The starting design was a nanobody of 117 residues, modelled against the β-strands of the membrane-bound lysozyme inhibitor of c-type lysozyme from Wenxinia marina. All structures and outcomes described here came from computation, not from an assay.

Target sequence: MMPRIMVTGAACLAATAAAADADMRRIDYTCDRGALIEAAYFDVDGEPEAVALTLEGRLIGLFAENTGAQVRYGWPSDGSNYVWLIEGGAAQLLWSNGAEQSESVLLQECLPE

Starting nanobody: QVQLQESGGGLVQAGGSLRLSCKASGILSDMTVLTWYRQAPGKERELVALILAESLRLTVDSVKGRFTISRDNVQNTVYLEMNNLKPEDTAVYYCNAVDLGSGEEYWGQGTQVTVSS

Here is the predicted structure of the unmutated complex.
């Protein structure tokens, strides 16, 4: 689109500053068989950075691993850990076994409430 | 009821260091996310660092390598170690706790950090 010349240097004290902030979005999921996951997503500059999940009364933290159209959260090590995979608005909880280099599905069809 | 109290702010010269503390006066659940925010005059409150789960730590790019978040579960305290401070770090720093299970959120009253050039 053709840009219009607009002199908008007027907002010396904007009510809303355009700042590069992390924000937290809380989404509750219901997974297969009724399992519940509460998630908090932390984005910085509009990019996924981390997620906190509740699982069995514990808090699990995972880092974003940007891989194109999917959003995958994991732990950067060659050990074993959880993976939270989001695809088309639905999520899955996986277990990554570093020793076997395999992933097992723990929960699937996790949909936002 | 949980109350959060920040301390350790003050006036420091550029290049200096401070350690902020956030002490909780009640019981925080194992599903609590602990975060440091800051607010400079005329700006919106912004995330600085967070700690969740056992060892997941996140610091924003503007302070990466200079600030470190940590927690002491025995003392029920979260720390923000700030090194190589710059005038642009001048702000009120706030501690925040959110229990993901209950949705309960708590804020401290803040501690002023002023970095002179």

Numbering runs sequentially along each chain rather than by an antibody scheme. The interface was largely hydrophobic. In CDR1, Met31 lay against target Thr54, Gly57 and Arg58, while Val33 shared target Phe42 with Leu50 of CDR2. Also in CDR2, Leu52 and Leu56 covered the target surface around Gly61, and Leu58 met target Glu49. Framework Val60 touched target Val44. In CDR3, Val98 rested on target Met24, and Leu100 lay across the strands.

The first round tested Leu100→Tyr. The leucine had packed against target Ala40, Ala52, Thr54 and Leu59, with a backbone hydrogen bond to Arg26. The predicted interface was far worse than that of the starting design. The variant could not be placed reliably, which suggested that the site had no room for an aromatic ring.

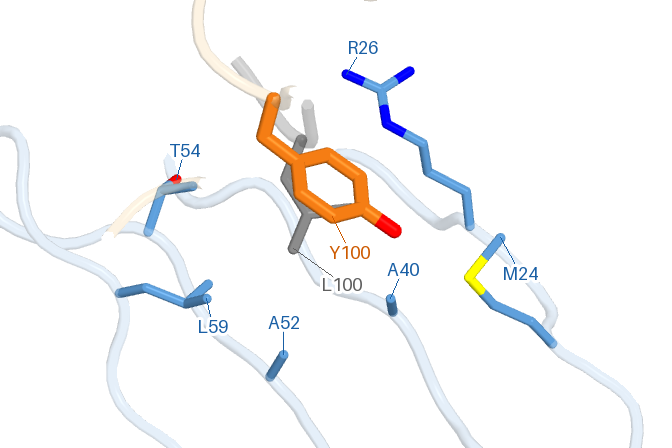
Leu100→Tyr overlaid on the earlier pose near target Arg26, Ala40 and Leu59, with the old side chain gray, the new one orange and target residues blue. Each close-up shows one of several predicted models, with close polar atoms joined by dashes; the description keeps to bonds found in a majority of the models.

Val33→Leu lengthened the CDR1 side chain resting on target Phe42. The computed change in binding was a large decrease. No dependable pose emerged, perhaps because the space beside the target's ring suited only a short side chain.

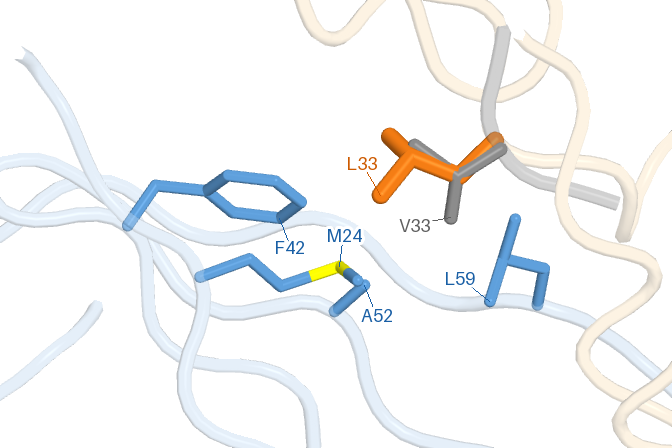
Val33→Leu overlaid on the earlier pose, beside target Phe42, Ala52 and Leu59.

Asp30→Lys reversed the charge of a CDR1 residue that only grazed target Gly57 and Leu59. The binder was predicted to attach less firmly. Its placement became uncertain, a result that the aspartate's faint contacts did not explain.

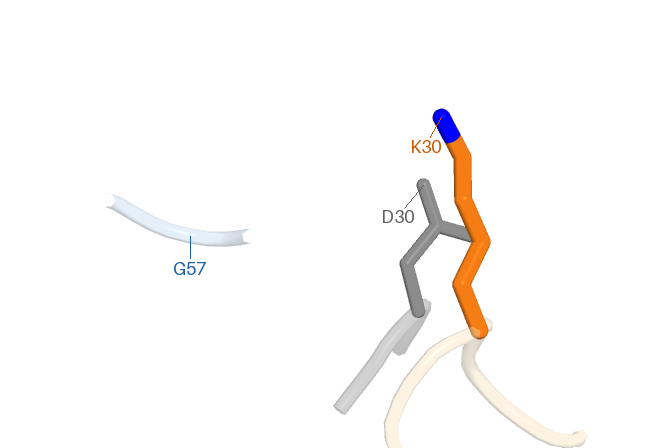
Asp30→Lys beside target Gly57.

Gly101→Arg put a long, charged side chain in CDR3, where glycine had brushed target Arg26, Glu38 and Thr54. Modelled binding was essentially unaltered, and the replacement was not kept. The arginine only skimmed those residues and target Gly57. The pose shifted, bringing binder Leu47 onto target Phe42 and Val44, but also binder Glu46 near the like charge of target Asp45. Binder Leu56 and Leu100 lost target Leu62 and Ala40, respectively. Gains and losses may have cancelled.

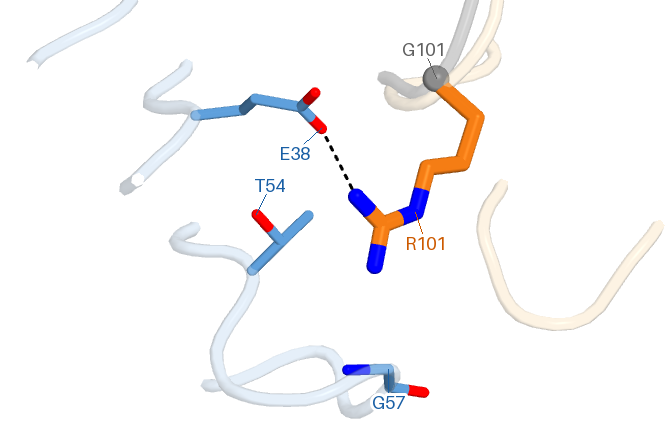
Gly101→Arg near target Glu38, Thr54 and Gly57, with the old binder overlaid on the new pose.

Asp30→Leu made the CDR1 residue bordering target Gly57 and Leu59 hydrophobic. In silico, this lowered affinity, and the binder had no well-defined position. Since lysine had also fared worse, the aspartate may have mattered indirectly, perhaps by shaping its loop.

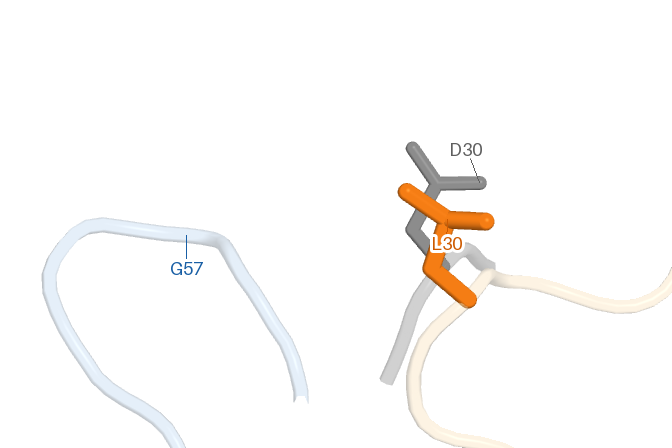
Asp30→Leu beside target Gly57.

Leu100→Val shortened the side chain lying on target Ala40, Ala52, Thr54 and Leu59. The variant was expected to bind far more tightly than the starting design, and it became the best design so far. In a shifted pose, valine gave up target Ala52, added Glu38 and Ala39, and kept the other contacts, including the backbone hydrogen bond to Arg26. Binder Gly101 gained its own backbone bond to that arginine, and binder Met31 reached target Leu59. The compact, β-branched side chain probably let CDR3 settle more snugly against the strands.

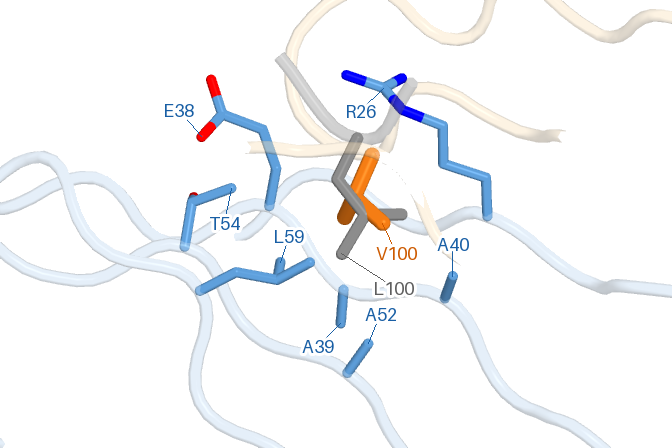
Leu100→Val among target Arg26, Glu38, Ala39, Ala40, Thr54 and Leu59, with the old binder overlaid on the new pose.

On that background, Glu105→Asp trimmed a CDR3 residue in marginal contact with target Met24. The predicted interface was about equal to that of the best design so far, and glutamate stayed. Aspartate made no lasting contact, so there had apparently been little to lose.

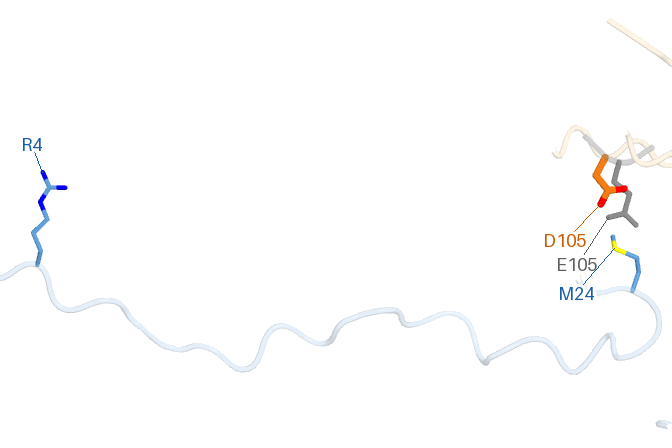
Glu105→Asp with target Arg4 and Met24.

Leu56→Val altered the CDR2 residue covering target Gly61, Phe63 and Trp75. Computed binding showed no appreciable change, and leucine was retained. Valine reached the same residues, suggesting that this aromatic patch accepted either aliphatic shape.

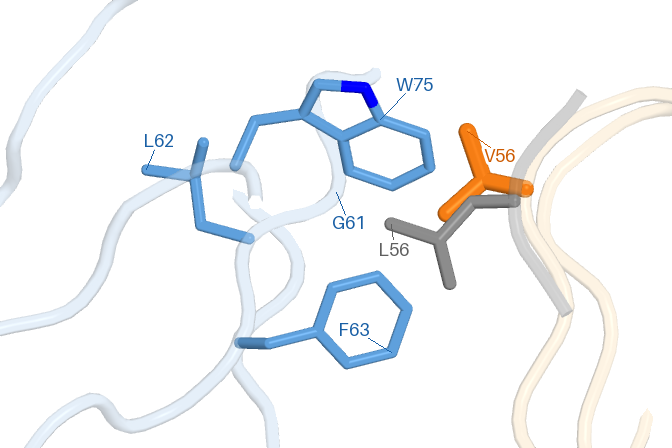
Leu56→Val with target Gly61, Leu62, Phe63 and Trp75.

The next round tried Thr35→Tyr, at a binder position that lightly touched target Phe42. The nanobody was predicted to hold on far less firmly, and no reliable arrangement was found. The large ring may have crowded the target's phenylalanine instead of stacking with it.

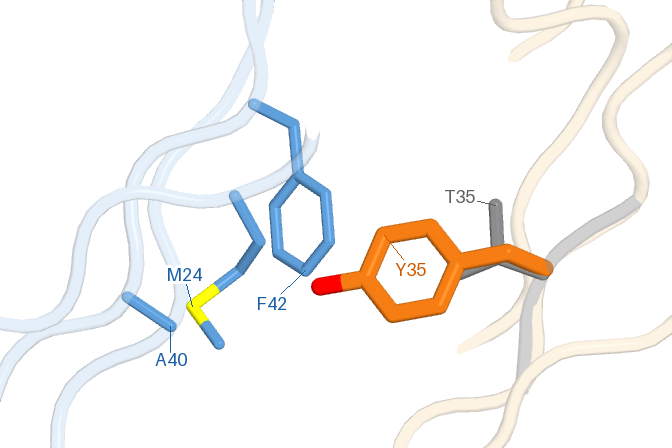
Thr35→Tyr overlaid on the earlier pose, near target Met24, Ala40 and Phe42.

Gly101→Tyr changed a residue whose backbone now bonded to target Arg26. Modelled binding was greatly reduced, leaving the pose unresolved. A rigid ring probably fitted poorly beside the reseated loop. The more flexible arginine had been tolerated here, although that was before Val100 was introduced.

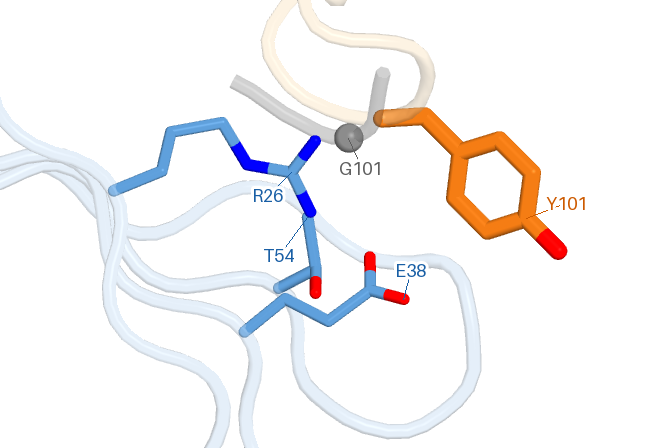
Gly101→Tyr with target Arg26, Glu38 and Thr54.

Val100→Ala cut back the residue that lay on target Glu38, Ala39, Ala40, Thr54 and Leu59 and bonded to Arg26. In silico, affinity fell sharply, and the binder found no convincing seat. A methyl group was presumably too little to fill a site where valine had also outperformed the larger leucine and tyrosine.

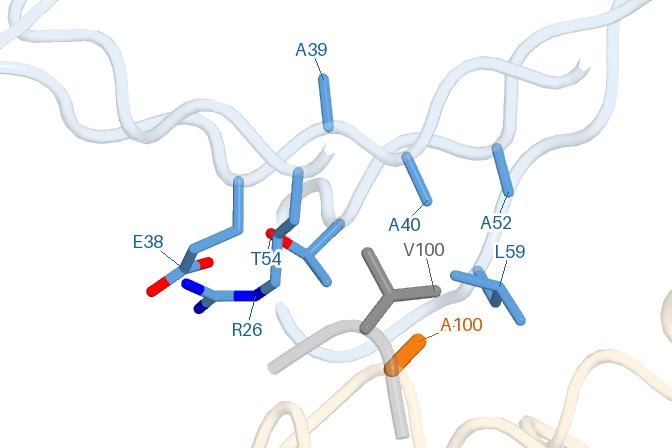
Val100→Ala overlaid on the earlier pose, among target Glu38, Ala39, Ala40, Thr54 and Leu59.

Leu52→Pro replaced the CDR2 side chain touching target Ala52, Leu59 and Gly61. The variant was expected to bind less tightly than the best design so far. It took a different pose, with proline against target Leu106 and backbone hydrogen bonds to target Arg58 and Tyr82. Proline restricts the backbone and lacks leucine's reach, so these new contacts probably reflected the loss of the original fit.

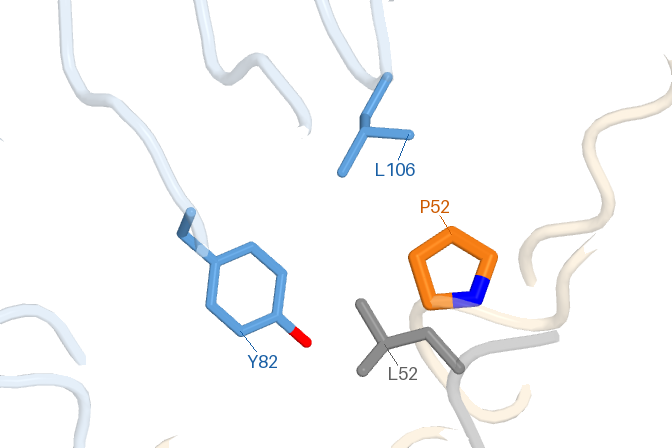
Leu52→Pro near target Tyr82 and Leu106, with the old binder overlaid on the new pose.

Leu58→Phe introduced a ring at the CDR2 position then resting on target Phe63. The predicted interface was far poorer than that of the best design so far. There was no trustworthy pose to inspect, but the broad, flat ring may not have fitted the space that leucine occupied.

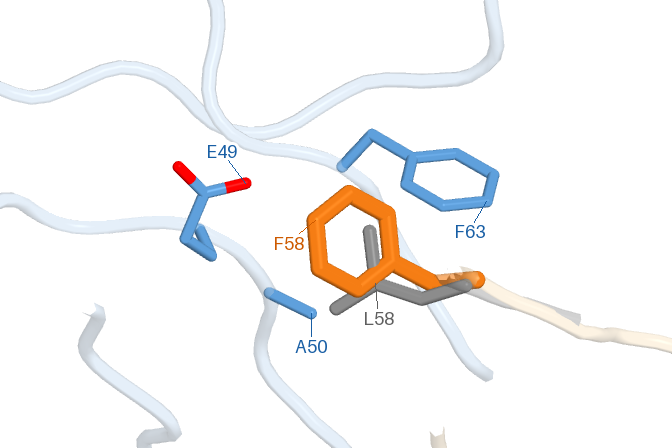
Leu58→Phe overlaid on the earlier pose, near target Glu49, Ala50 and Phe63.

Val33→Lys returned to the CDR1 contact with target Phe42. The computed result was a large decrease in binding, with the complex left ill defined. Like leucine, lysine was probably too long, and it would also have brought a charge into nonpolar surroundings.

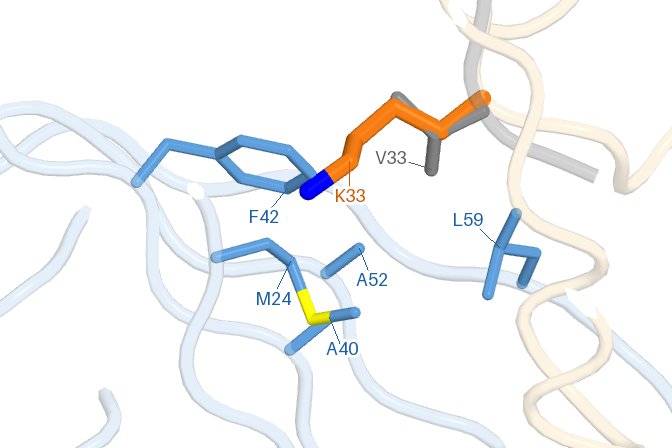
Val33→Lys overlaid on the earlier pose, near target Ala40, Phe42 and Leu59.

Gly103→Tyr added a side chain where CDR3 had scarcely met target Arg26. The binder was predicted to attach much less firmly. Tyrosine did lie against that arginine, so the contacts did not account for the loss. The loop may have needed glycine's backbone freedom.

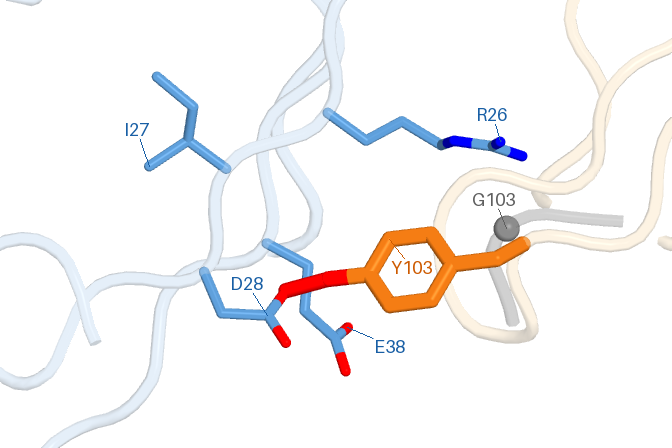
Gly103→Tyr with target Arg26, Ile27, Asp28 and Glu38.

Gly101→Ser placed a small polar side chain on the backbone that bonded to target Arg26. Modelled binding was enhanced, and Ser101 joined Val100 in the best design so far. The hydrogen bond persisted, and no new contact explained the gain. Serine may have steadied the loop without the bulk of tyrosine or arginine.

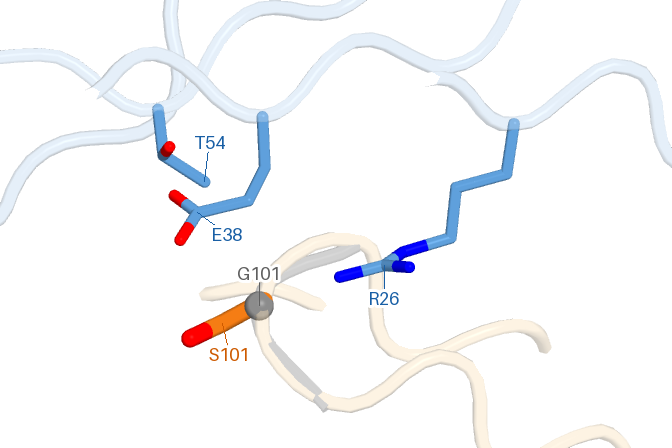
Gly101→Ser with target Arg26, Glu38 and Thr54.

Leu52→Ile moved the branch point of a side chain that by then touched target Leu59 and Gly61. In silico, this raised affinity, and the replacement was carried forward. Isoleucine kept those partners and recovered target Ala52, which leucine had reached in earlier designs. Branching nearer the backbone probably suited this surface of mostly small residues, without imposing proline's constraint.

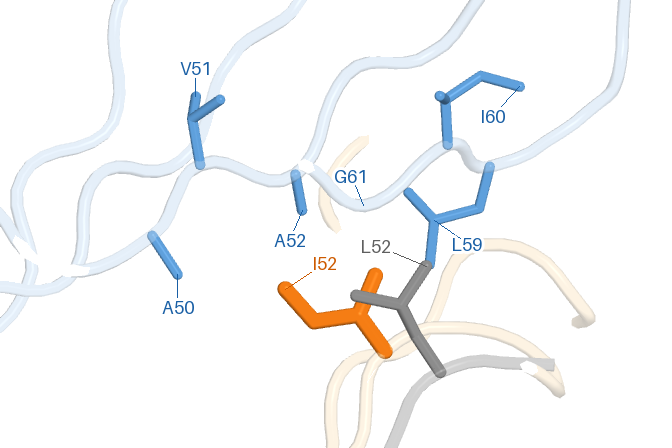
Leu52→Ile with target Ala52, Leu59 and Gly61.

Met31→Phe changed the CDR1 residue lying along target Gly57 and Arg58. The variant was expected to bind about as well as the best design so far, and methionine remained. The ring kept those contacts and added target Thr54, suggesting a position that had room for bulk but did not reward it.

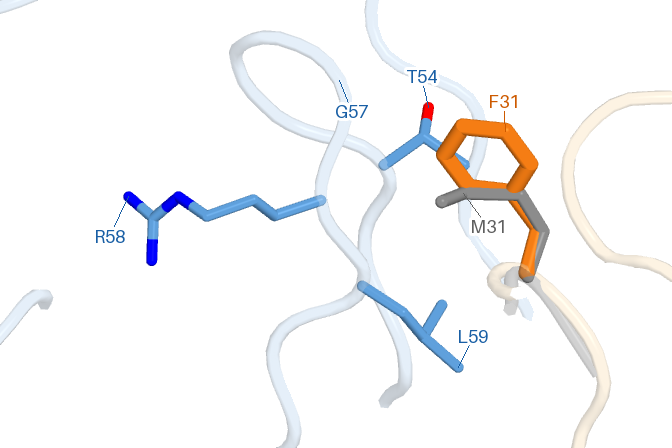
Met31→Phe with target Thr54, Gly57, Arg58 and Leu59.

Val98→Phe enlarged the CDR3 residue on target Met24. The predicted interface was roughly equal to that of the best design so far, so valine was kept. Phenylalanine also reached target Arg26 and Ala40, and binder Ile52 gained target Phe42, but binder Leu58 lost target Phe63. That loss may have offset the added packing.

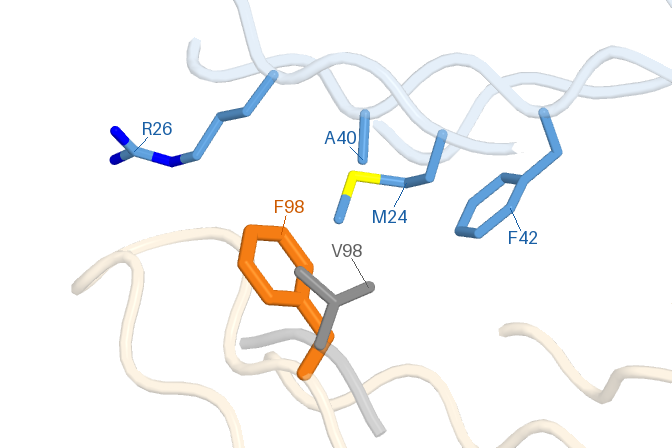
Val98→Phe with target Met24, Arg26, Ala40 and Phe42.

The best design overall carried Leu52→Ile, Leu100→Val and Gly101→Ser. It was predicted to bind far better than the starting design, and its interface was modelled with confidence. Alongside the loop contacts, framework Arg45 formed a hydrogen bond to the backbone of target Ala18.

Final nanobody: QVQLQESGGGLVQAGGSLRLSCKASGILSDMTVLTWYRQAPGKERELVALIIAESLRLTVDSVKGRFTISRDNVQNTVYLEMNNLKPEDTAVYYCNAVDVSSGEEYWGQGTQVTVSS

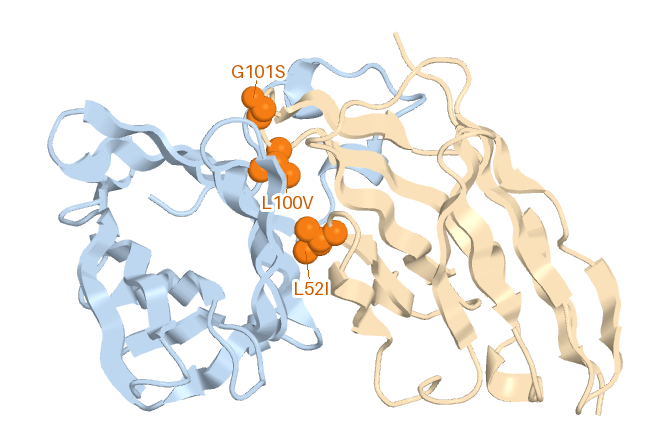
The whole final complex, with the target pale blue, the binder pale orange, and binder Ile52, Val100 and Ser101 as orange spheres.

Against this target, the predictions favored compact hydrophobic side chains fitted closely to the strands. Binder position 100 did best with valine, on target Glu38 to Ala40, Thr54 and Leu59, and position 52 with isoleucine, on target Ala52, Leu59 and Gly61. Serine was preferred at 101, whose backbone joined that of 100 in bonding to target Arg26. Binder Val33 was best left short on target Phe42, beside the untested Leu50, and Leu58 best left aliphatic near target Phe63. Binder positions 31, 56 and 98 each accepted another hydrophobic residue without gain.

The predictions disfavored the aromatic rings tried at binder positions 35, 58, 100, 101 and 103, longer side chains at 33, alanine at 100, proline at 52 and the loss of Asp30. Small adjustments of shape served the modelled interface better than added bulk, even where a larger residue touched more of the target.